# Tuning a nanobody against a bacterial CBS domain-containing protein

Our target was a CBS domain-containing protein from bacteria.

Target sequence: MKLASLVGGTATVIGTEATLADASEALVHDGVGSLGVISDRTLVGIITERDLVRAMAEGADPEVALVTDWMADAPDTFSPDVDVDEAARWLLEVGYRHMPVMAEGELLGIVSIRDILWAILGNAESG

Starting nanobody, numbered sequentially along the chain: EVQLLESGGGLVQPGGSLRLSCAASGRTRGLLEMGWFRQAPGKGREFVATINLEDGETYYGDSVKGRFTISRDNSKNTAYLQMNSLRAEDTAVYYCAARLTANEYYNQPKAYHYWGQGTQVTVSS

In silico complex, binder last:
């Protein structure tokens, strides 16, 4: 099974002028664990729930602090042609929970290790 | 923390035009898209149009494509809907909506974080 079958064109992105409060509201409302951060249609980073927890622990003011101050910039990405098993091994080795899937400069989606595990167990609809 | 205020609704004859405005206030810097949905009596909210506030990219519902034009003025935190060649089936309450995110679900009401109170558009002879 390829990552292409998991990402279905559902990439959710947020702009560079969003605050951590905006990101928190979007994550909760949209029911996702991560957001791509875009500038002028270009992916410039990924902001996750873990990043928000770290920002809170470090005393950031969510009404002022920007996603660009706390995101992972220049993130590693997968091709949609990567096998789900390969992606799982890589994520476990590096300790990431989310990874962008990119083709030809376009963000196709963000896969989670949880999505991958459900696909490996033959339960893709759970995802 | 974001308030949306629609204006420009009213009564118009078939074939006429109206321009709706939606002014956003509050914490507006994080808004990424603004648009309109409409609701006729007894129906759900139908997607009308949306515009990406960063790059100006626009999307339209099939029933309004070619007749309606969405635009924005970022200096006023305002989006506009120019409605031309109005028909009786365009009669509805038009709701401004805004979102902090963008994805392929721009035509789904659930994708929008903030909503206005709505403005009535009535197309009748």
């Amino acid at each position: 099974m390829k990552l292409a079958s998991l990402v279905g064109g559902t990439a959710t992105v947020i702009g560079t002028e969003a605050t951590l409060a905006d990101a928190s509201e979007a994550l909760v409302h949209d029911g996702v664990g991560s957001l791509g951060v875009i500038s002028d249609r270009t992916l410039v980073g990924i902001i996750t729930e873990r990043d928000l927890v770290r920002a809170m622990a470090e005393g950031a003011d969510p009404e002022v602090a920007l996603v660009t101050d706390w995101m992972a910039d220049a993130p590693d990405t997968f091709s949609p042609d990567v096998d789900v098993d390969e992606a799982a091994r890589w994520l476990l080795e590096v300790g990431y929970r989310h990874m962008p899937v990119m083709a030809e400069g376009e963000l196709l989606g963000i896969v989670s290790i949880r999505d991958i595990l459900w696909a490996i167990l033959g339960n893709a609809e759970s995802g | 923390e974001v308030q949306l205020l629609e204006s420009g609704g009213g009564l118009v004859q078939p074939g006429g035009s109206l321009r709706l405005s939606c002014a956003a206030s509050g914490r507006t810097r994080g808004l990424l898209e603004m648009g309109w949905f409409r609701q006729a009596p007894g129906k759900g909210r139908e997607f009308v149009a949306t515009i990406n506030l960063e790059d100006g990219e626009t999307y339209y519902g099939d029933s309004v494509k070619g007749r309606f034009t969405i635009s924005r003025d970022n200096s006023k935190n305002t989006a506009y809907l120019q409605m031309n060649s109005l028909r009786a089936e365009d009669t509805a309450v038009y709701y401004c909506a805004a979102r902090l995110t963008a994805n392929e679900y721009y035509n789904q009401p659930k994708a929008y974080h903030y909503w206005g109170q709505g403005t009535q558009v009535t197309v009748s002879s």

Every structure and binding outcome here was computed, and none was measured in an experiment.

## Round 1

We began with the nanobody mutations R29→I/N103→L, which were predicted to be severely damaging. R29 had only grazed target E17, whereas N103, in CDR3, had packed against target T12 and hydrogen-bonded to it. Leucine's side chain cannot make that bond, which may be one reason no reliable binding pose remained.

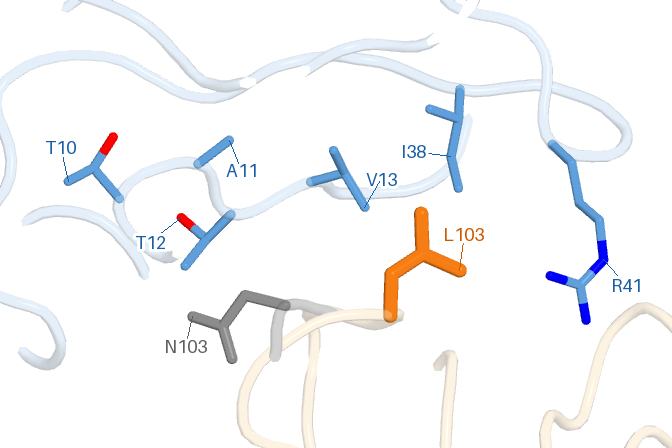
N103→L near target T12 and V13, with the old side chain gray, the new one orange and target residues blue. Dashes in these pictures mark polar contacts in a single prediction; some don't hold up in repeat predictions, and the text doesn't count them.

## Round 2

G30→K/E54→Y/T101→N/A102→Y scored far below the starting design, and the nanobody could not be placed with confidence. Consider CDR3: T101 had rested on target T12 and V13 and hydrogen-bonded to target D30, while A102 had paired its backbone with that of V13. Larger side chains may have disturbed this fit, though any of the four mutations could have contributed.

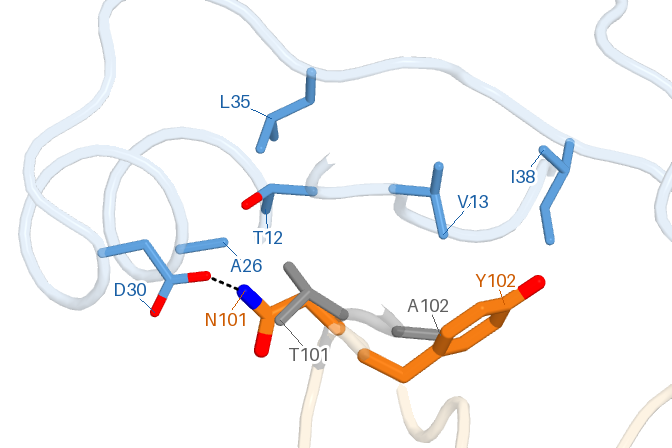
T101→N/A102→Y beside target T12, V13 and D30.

## Round 3

Next came R27→W/H113→N, predicted to destabilize the complex. In CDR1, R27 had formed salt bridges with an acidic cluster on the target: D22, E25 and E63. Tryptophan lay against target T19 and hydrogen-bonded to D22, but offered no charge. In CDR3, N113 still met target H29 but lacked histidine's bond to target D30. Either loss could have mattered.

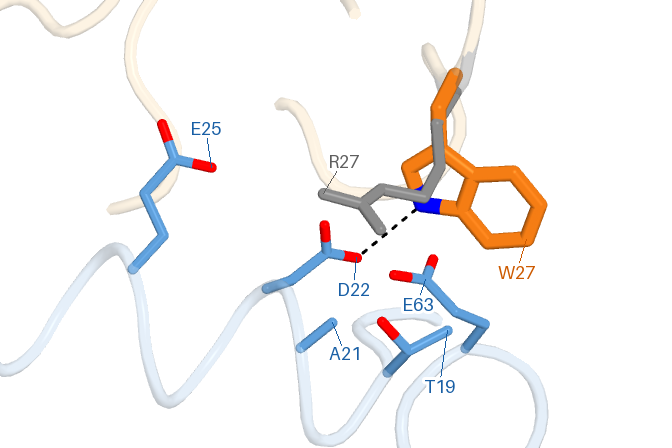
R27→W among target T19, D22, E25 and E63.

## Round 4

R27→L/G30→A was predicted to be highly damaging. The new alanine in CDR1 gained packing against target A18 and D22, but L27 found no lasting partner. That small gain probably could not make up for losing arginine's salt bridges.

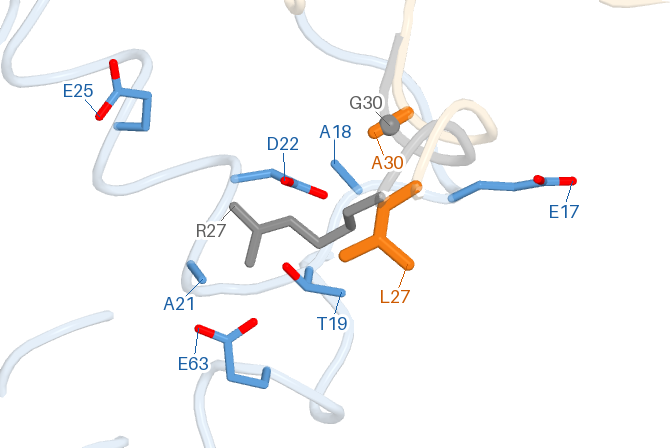
R27→L/G30→A with target A18, D22, E25 and E63.

## Round 5

With L32→I/D55→Y/T101→W/Y105→R, the design scored far below the start and had no dependable pose. L32 had covered the target's hydrophobic V13 and I14, and D55, in CDR2, had paired with target R41. Altered branching, lost charge and a bulky tryptophan at 101 were all plausible causes.

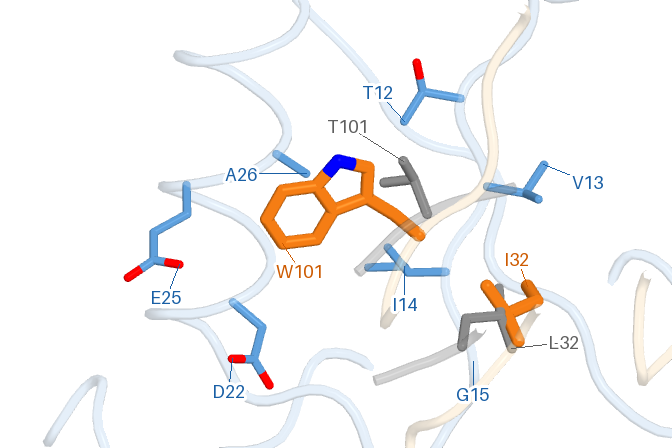
L32→I/T101→W near target T12, V13 and I14.

## Round 6

D55→R/L100→D/T101→D/Y105→T was predicted to destabilize the complex greatly. No convincing pose emerged, so we can only reason from the old one. There, the mutations would have put arginine beside target R41, and aspartates near target D22, E25 and D30. Repulsion between like charges seemed a likely problem.

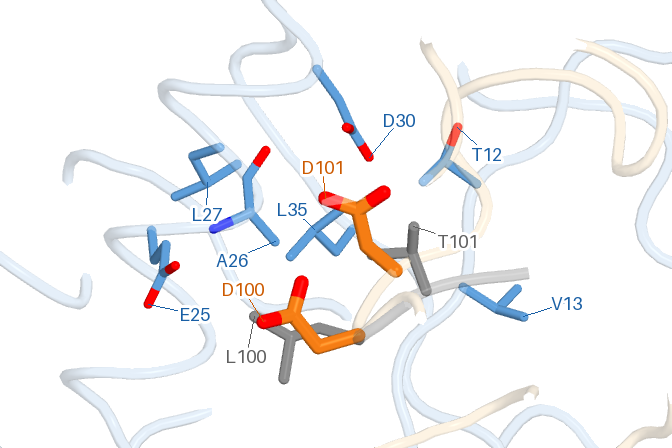
L100→D/T101→D laid onto the earlier pose, near target V13, E25 and D30.

## Round 7

The prediction for R29→F/L32→H/T101→Y/A102→F was severe damage, and the nanobody's placement became uncertain. Three of the four new rings replaced residues that had met the target strand around V13. Crowding there might have broken the backbone pairing.

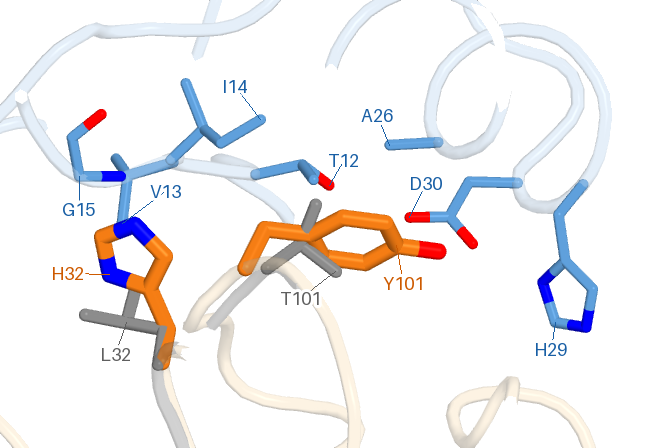
L32→H/T101→Y superimposed on the earlier pose, with target V13, I14 and D30.

## Round 8

D55→G/A102→L/Y105→M/A111→P scored below the starting design. Glycine gave up the salt bridge to target R41, and methionine only skimmed target T10, where tyrosine had packed. Proline gained packing against target H29, and L102 kept the backbone bond to target V13, which needs no particular side chain. Elsewhere, contacts shifted, and the nanobody's N103 lost its bond to target T12. The losses apparently outweighed the gains.

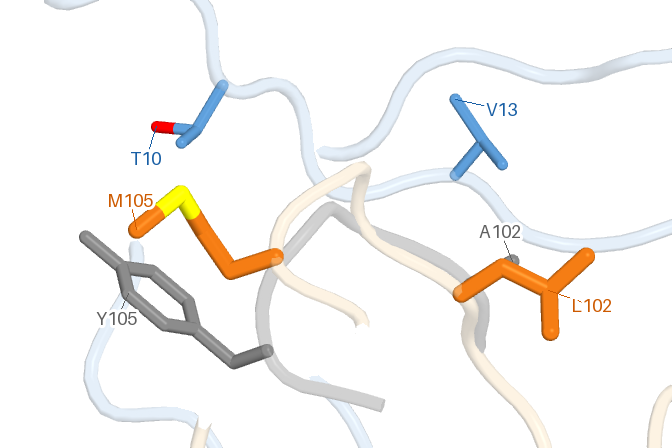
A102→L/Y105→M beside target T10 and V13.

## Round 9

R29→H/L32→Q/A102→I/A111→R was predicted to be very damaging and yielded no trustworthy pose. Polar glutamine may have been a poor substitute for leucine against target V13 and I14. Positions 29 and 111 had hardly reached the target, so their contacts explained little.

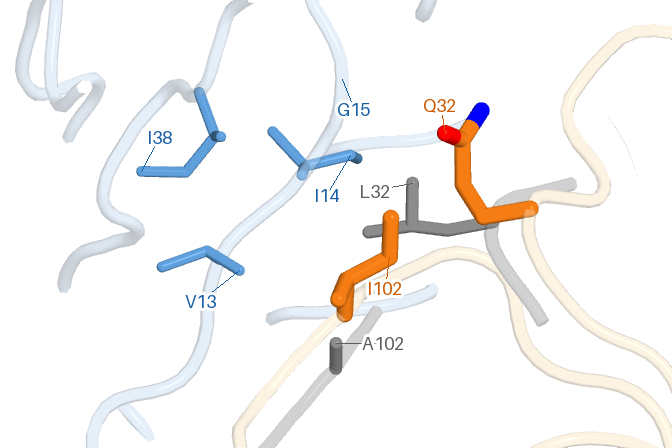
L32→Q/A102→I near target V13, I14 and G15.

## Round 10

E54→D/Y112→L scored far below the start, with no reliable placement. In CDR2, E54 had leaned on target S39 and hydrogen-bonded to the backbone of target D40, while Y112 had merely brushed target H29. These contacts did not explain so large a drop. Perhaps the tyrosine had supported the shape of CDR3.

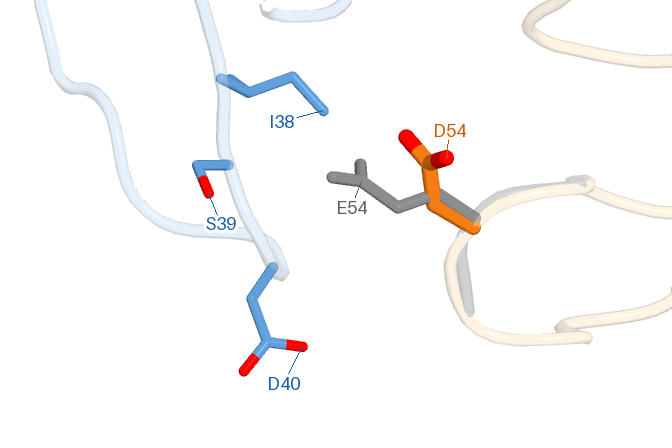
E54→D laid onto the earlier pose, beside target I38, S39 and D40.

## Round 11

R27→Y/L32→H/L100→T/E104→D was predicted to destabilize the complex sharply, leaving its geometry unresolved. The set removed the positive charge facing the target's acidic cluster. It also replaced two leucines, one against target V13 and I14 and one against target D22 and E25, so both attraction and packing may have suffered.

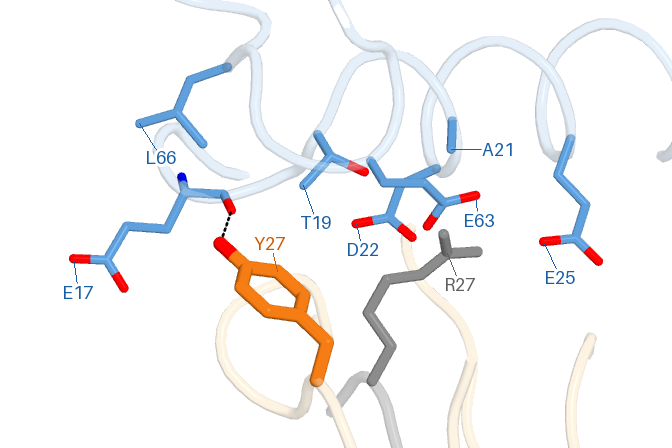
R27→Y among target D22, E25 and E63.

## Round 12

E54→D/D55→S was predicted to be advantageous, and both mutations were carried forward in the best design so far. The shorter D54 kept the bond to the backbone of target D40, though not the packing on target S39. S55 still lay against target R41, without a salt bridge. Farther off, the nanobody's H113 gained a hydrogen bond to target H29.

The local contacts did not account for the improvement. But recall round 10: E54→D was there too, which suggests that drop came from Y112→L, or from having adjacent aspartates at 54 and 55.

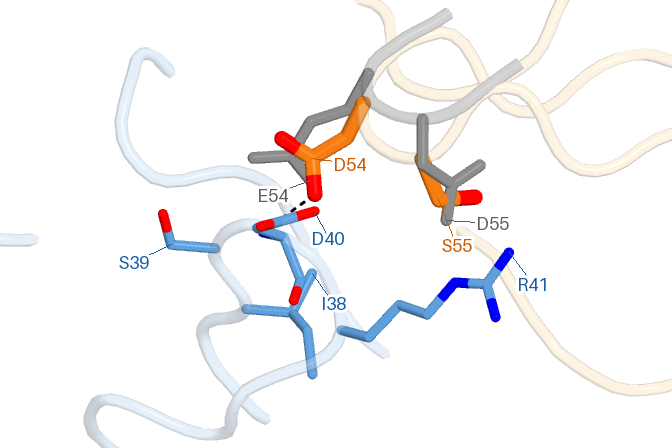
E54→D/D55→S with target S39, D40 and R41.

## Round 13

L100→V/Y114→H scored below the new best design so far. L100 had spanned D22, E25 and A26 on the target helix, but valine reached only D22. Histidine lost tyrosine's packing and hydrogen bond with target E25, and the neighboring H113 lost its bond to target D30. Both replacements were probably too short for this surface.

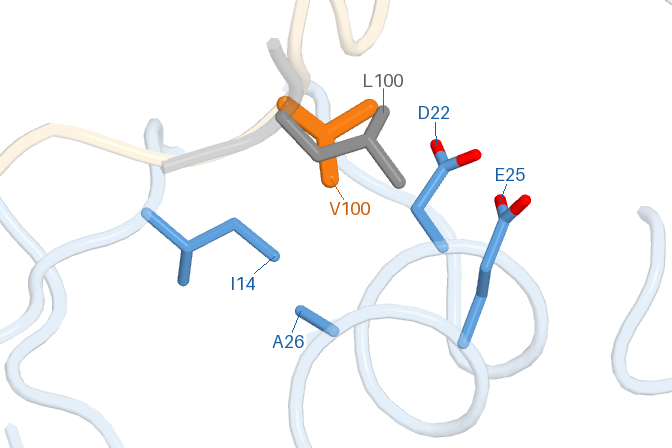
L100→V facing target D22, E25 and A26.

## Round 14

L32→F/D54→S/T101→S/Y112→I was predicted to be severely damaging, and no clear pose survived. Serine at 101 kept a hydroxyl but dropped the methyl group that may have packed against target T12 and V13. Phenylalanine added bulk at the same strand, and Y112 was lost again, so we could not single out a cause.

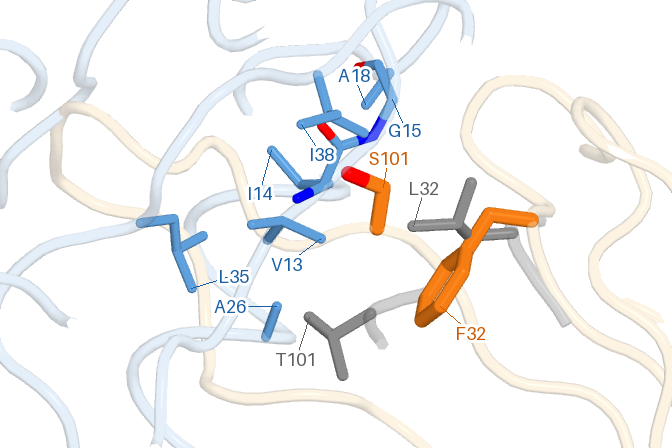
L32→F/T101→S superimposed on the earlier pose, near target V13, I14 and A26.

## Round 15

A102→S/E104→G/K110→E/A111→E was predicted to be tolerated, scoring about level with the best design so far, and was not kept. S102 preserved the backbone pairing with target V13, and G104 traded packing on target T10 for a backbone hydrogen bond. E110 lost a backbone bond to target H29, while E111 put negative charge near target D30. These effects were either small or offset one another.

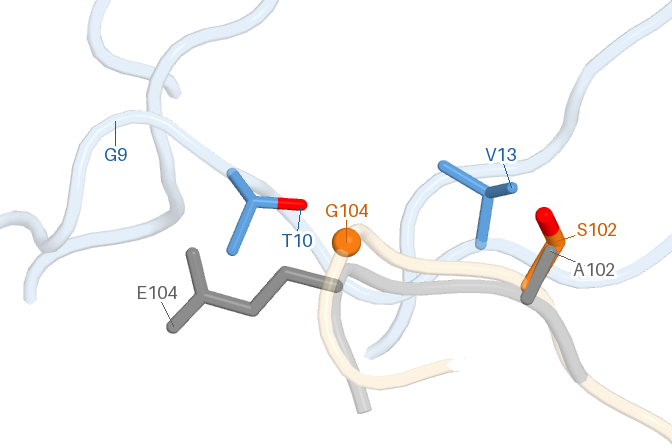
A102→S/E104→G beside target G9, T10 and V13.

## Round 16

E57→D/E104→N/K110→E/H113→Y was predicted to stabilize the complex, and all four mutations joined the best design so far. H113 had hydrogen-bonded to target H29 and D30 but packed only against H29. The larger tyrosine lay across target E25, A26, H29 and D30 and kept a bond to D30. In CDR2, D57 formed a salt bridge with target R41, which E57 had by then only grazed.

Meanwhile, N104 loosened from target T10, E110 lost the backbone bond to target H29, and the nanobody's Y114 lost packing on target E25. Tyrosine and aspartate were the likeliest contributors, but neither was tried alone.

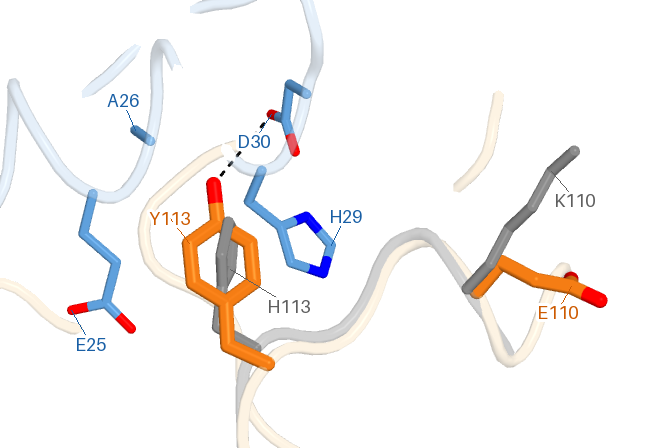
K110→E/H113→Y with target E25, A26, H29 and D30.

## Round 17

G30→K/D54→Y/D57→Y/A102→I scored far below the best design so far. K30 made new salt bridges with target D22 and E25, but the nanobody's L100 lost its packing on those same residues, perhaps displaced by the lysine. The tyrosines gave up the hydrogen bond to target D40 and the salt bridge to target R41, while I102 retained its backbone pairing. The new charge pairs seemingly could not cover the losses.

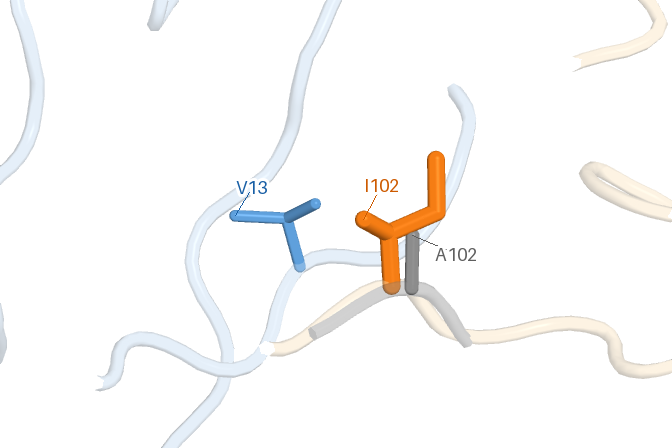
A102→I beside target V13.

## Round 18

D54→K/N104→H/E110→Q/Y113→L was predicted to be damaging. K54 left target S39 and D40 for a salt bridge with target E17. H104 gained contacts with target G9 and T10, and Q110 made a backbone bond to target H29. However, L113 touched only H29, losing tyrosine's broad packing and its bond to target D30. The losses at 54 and 113 probably dominated.

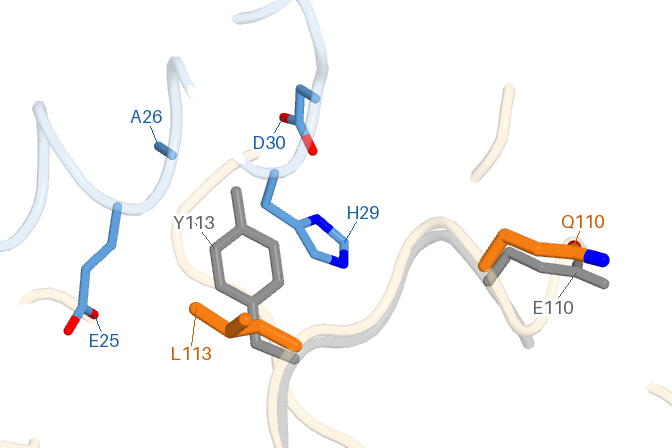
E110→Q/Y113→L with target E25, A26, H29 and D30.

## What this target wants from a binder

The overall best design came from round 16. It carried E54→D/D55→S/E57→D/E104→N/K110→E/H113→Y and scored far above the start, with a confidently predicted interface.

Final sequence: EVQLLESGGGLVQPGGSLRLSCAASGRTRGLLEMGWFRQAPGKGREFVATINLDSGDTYYGDSVKGRFTISRDNSKNTAYLQMNSLRAEDTAVYYCAARLTANNYYNQPEAYYYWGQGTQVTVSS

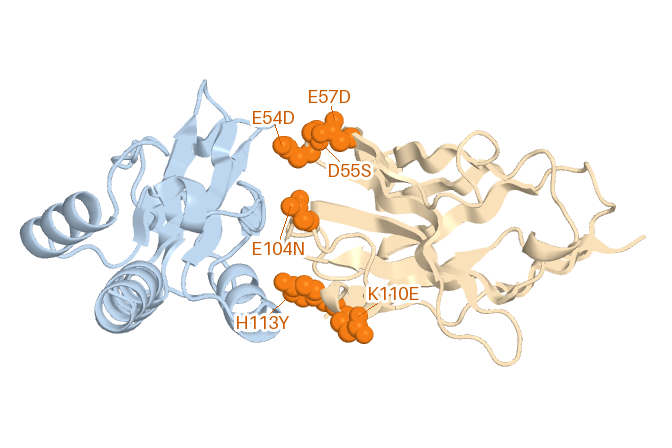
The final complex, with the target pale blue, the nanobody pale orange and side chains that differ from the start as orange spheres.

So what should we take away? Mutations always came in groups, so each preference is an inference. Along the target strand from T12 to I14, the predictions favored leucine at nanobody position 32, threonine at 101, backbone pairing at 102 and a hydrogen-bonding asparagine at 103. Every set that altered L32 or T101 left the pose uncertain.

Against the target's acidic helix, they favored a positive R27, the reach of L100, and tyrosines at 113 and 114 bonding to target D30 and E25. Near target D40 and R41, they favored short polar side chains in CDR2: D54, S55 and D57.

They disfavored bulky rings at 32 and 101, uncharged replacements for R27, smaller side chains at 100 and 114, and replacing Y112. New salt bridges did not rescue designs that gave up these established contacts.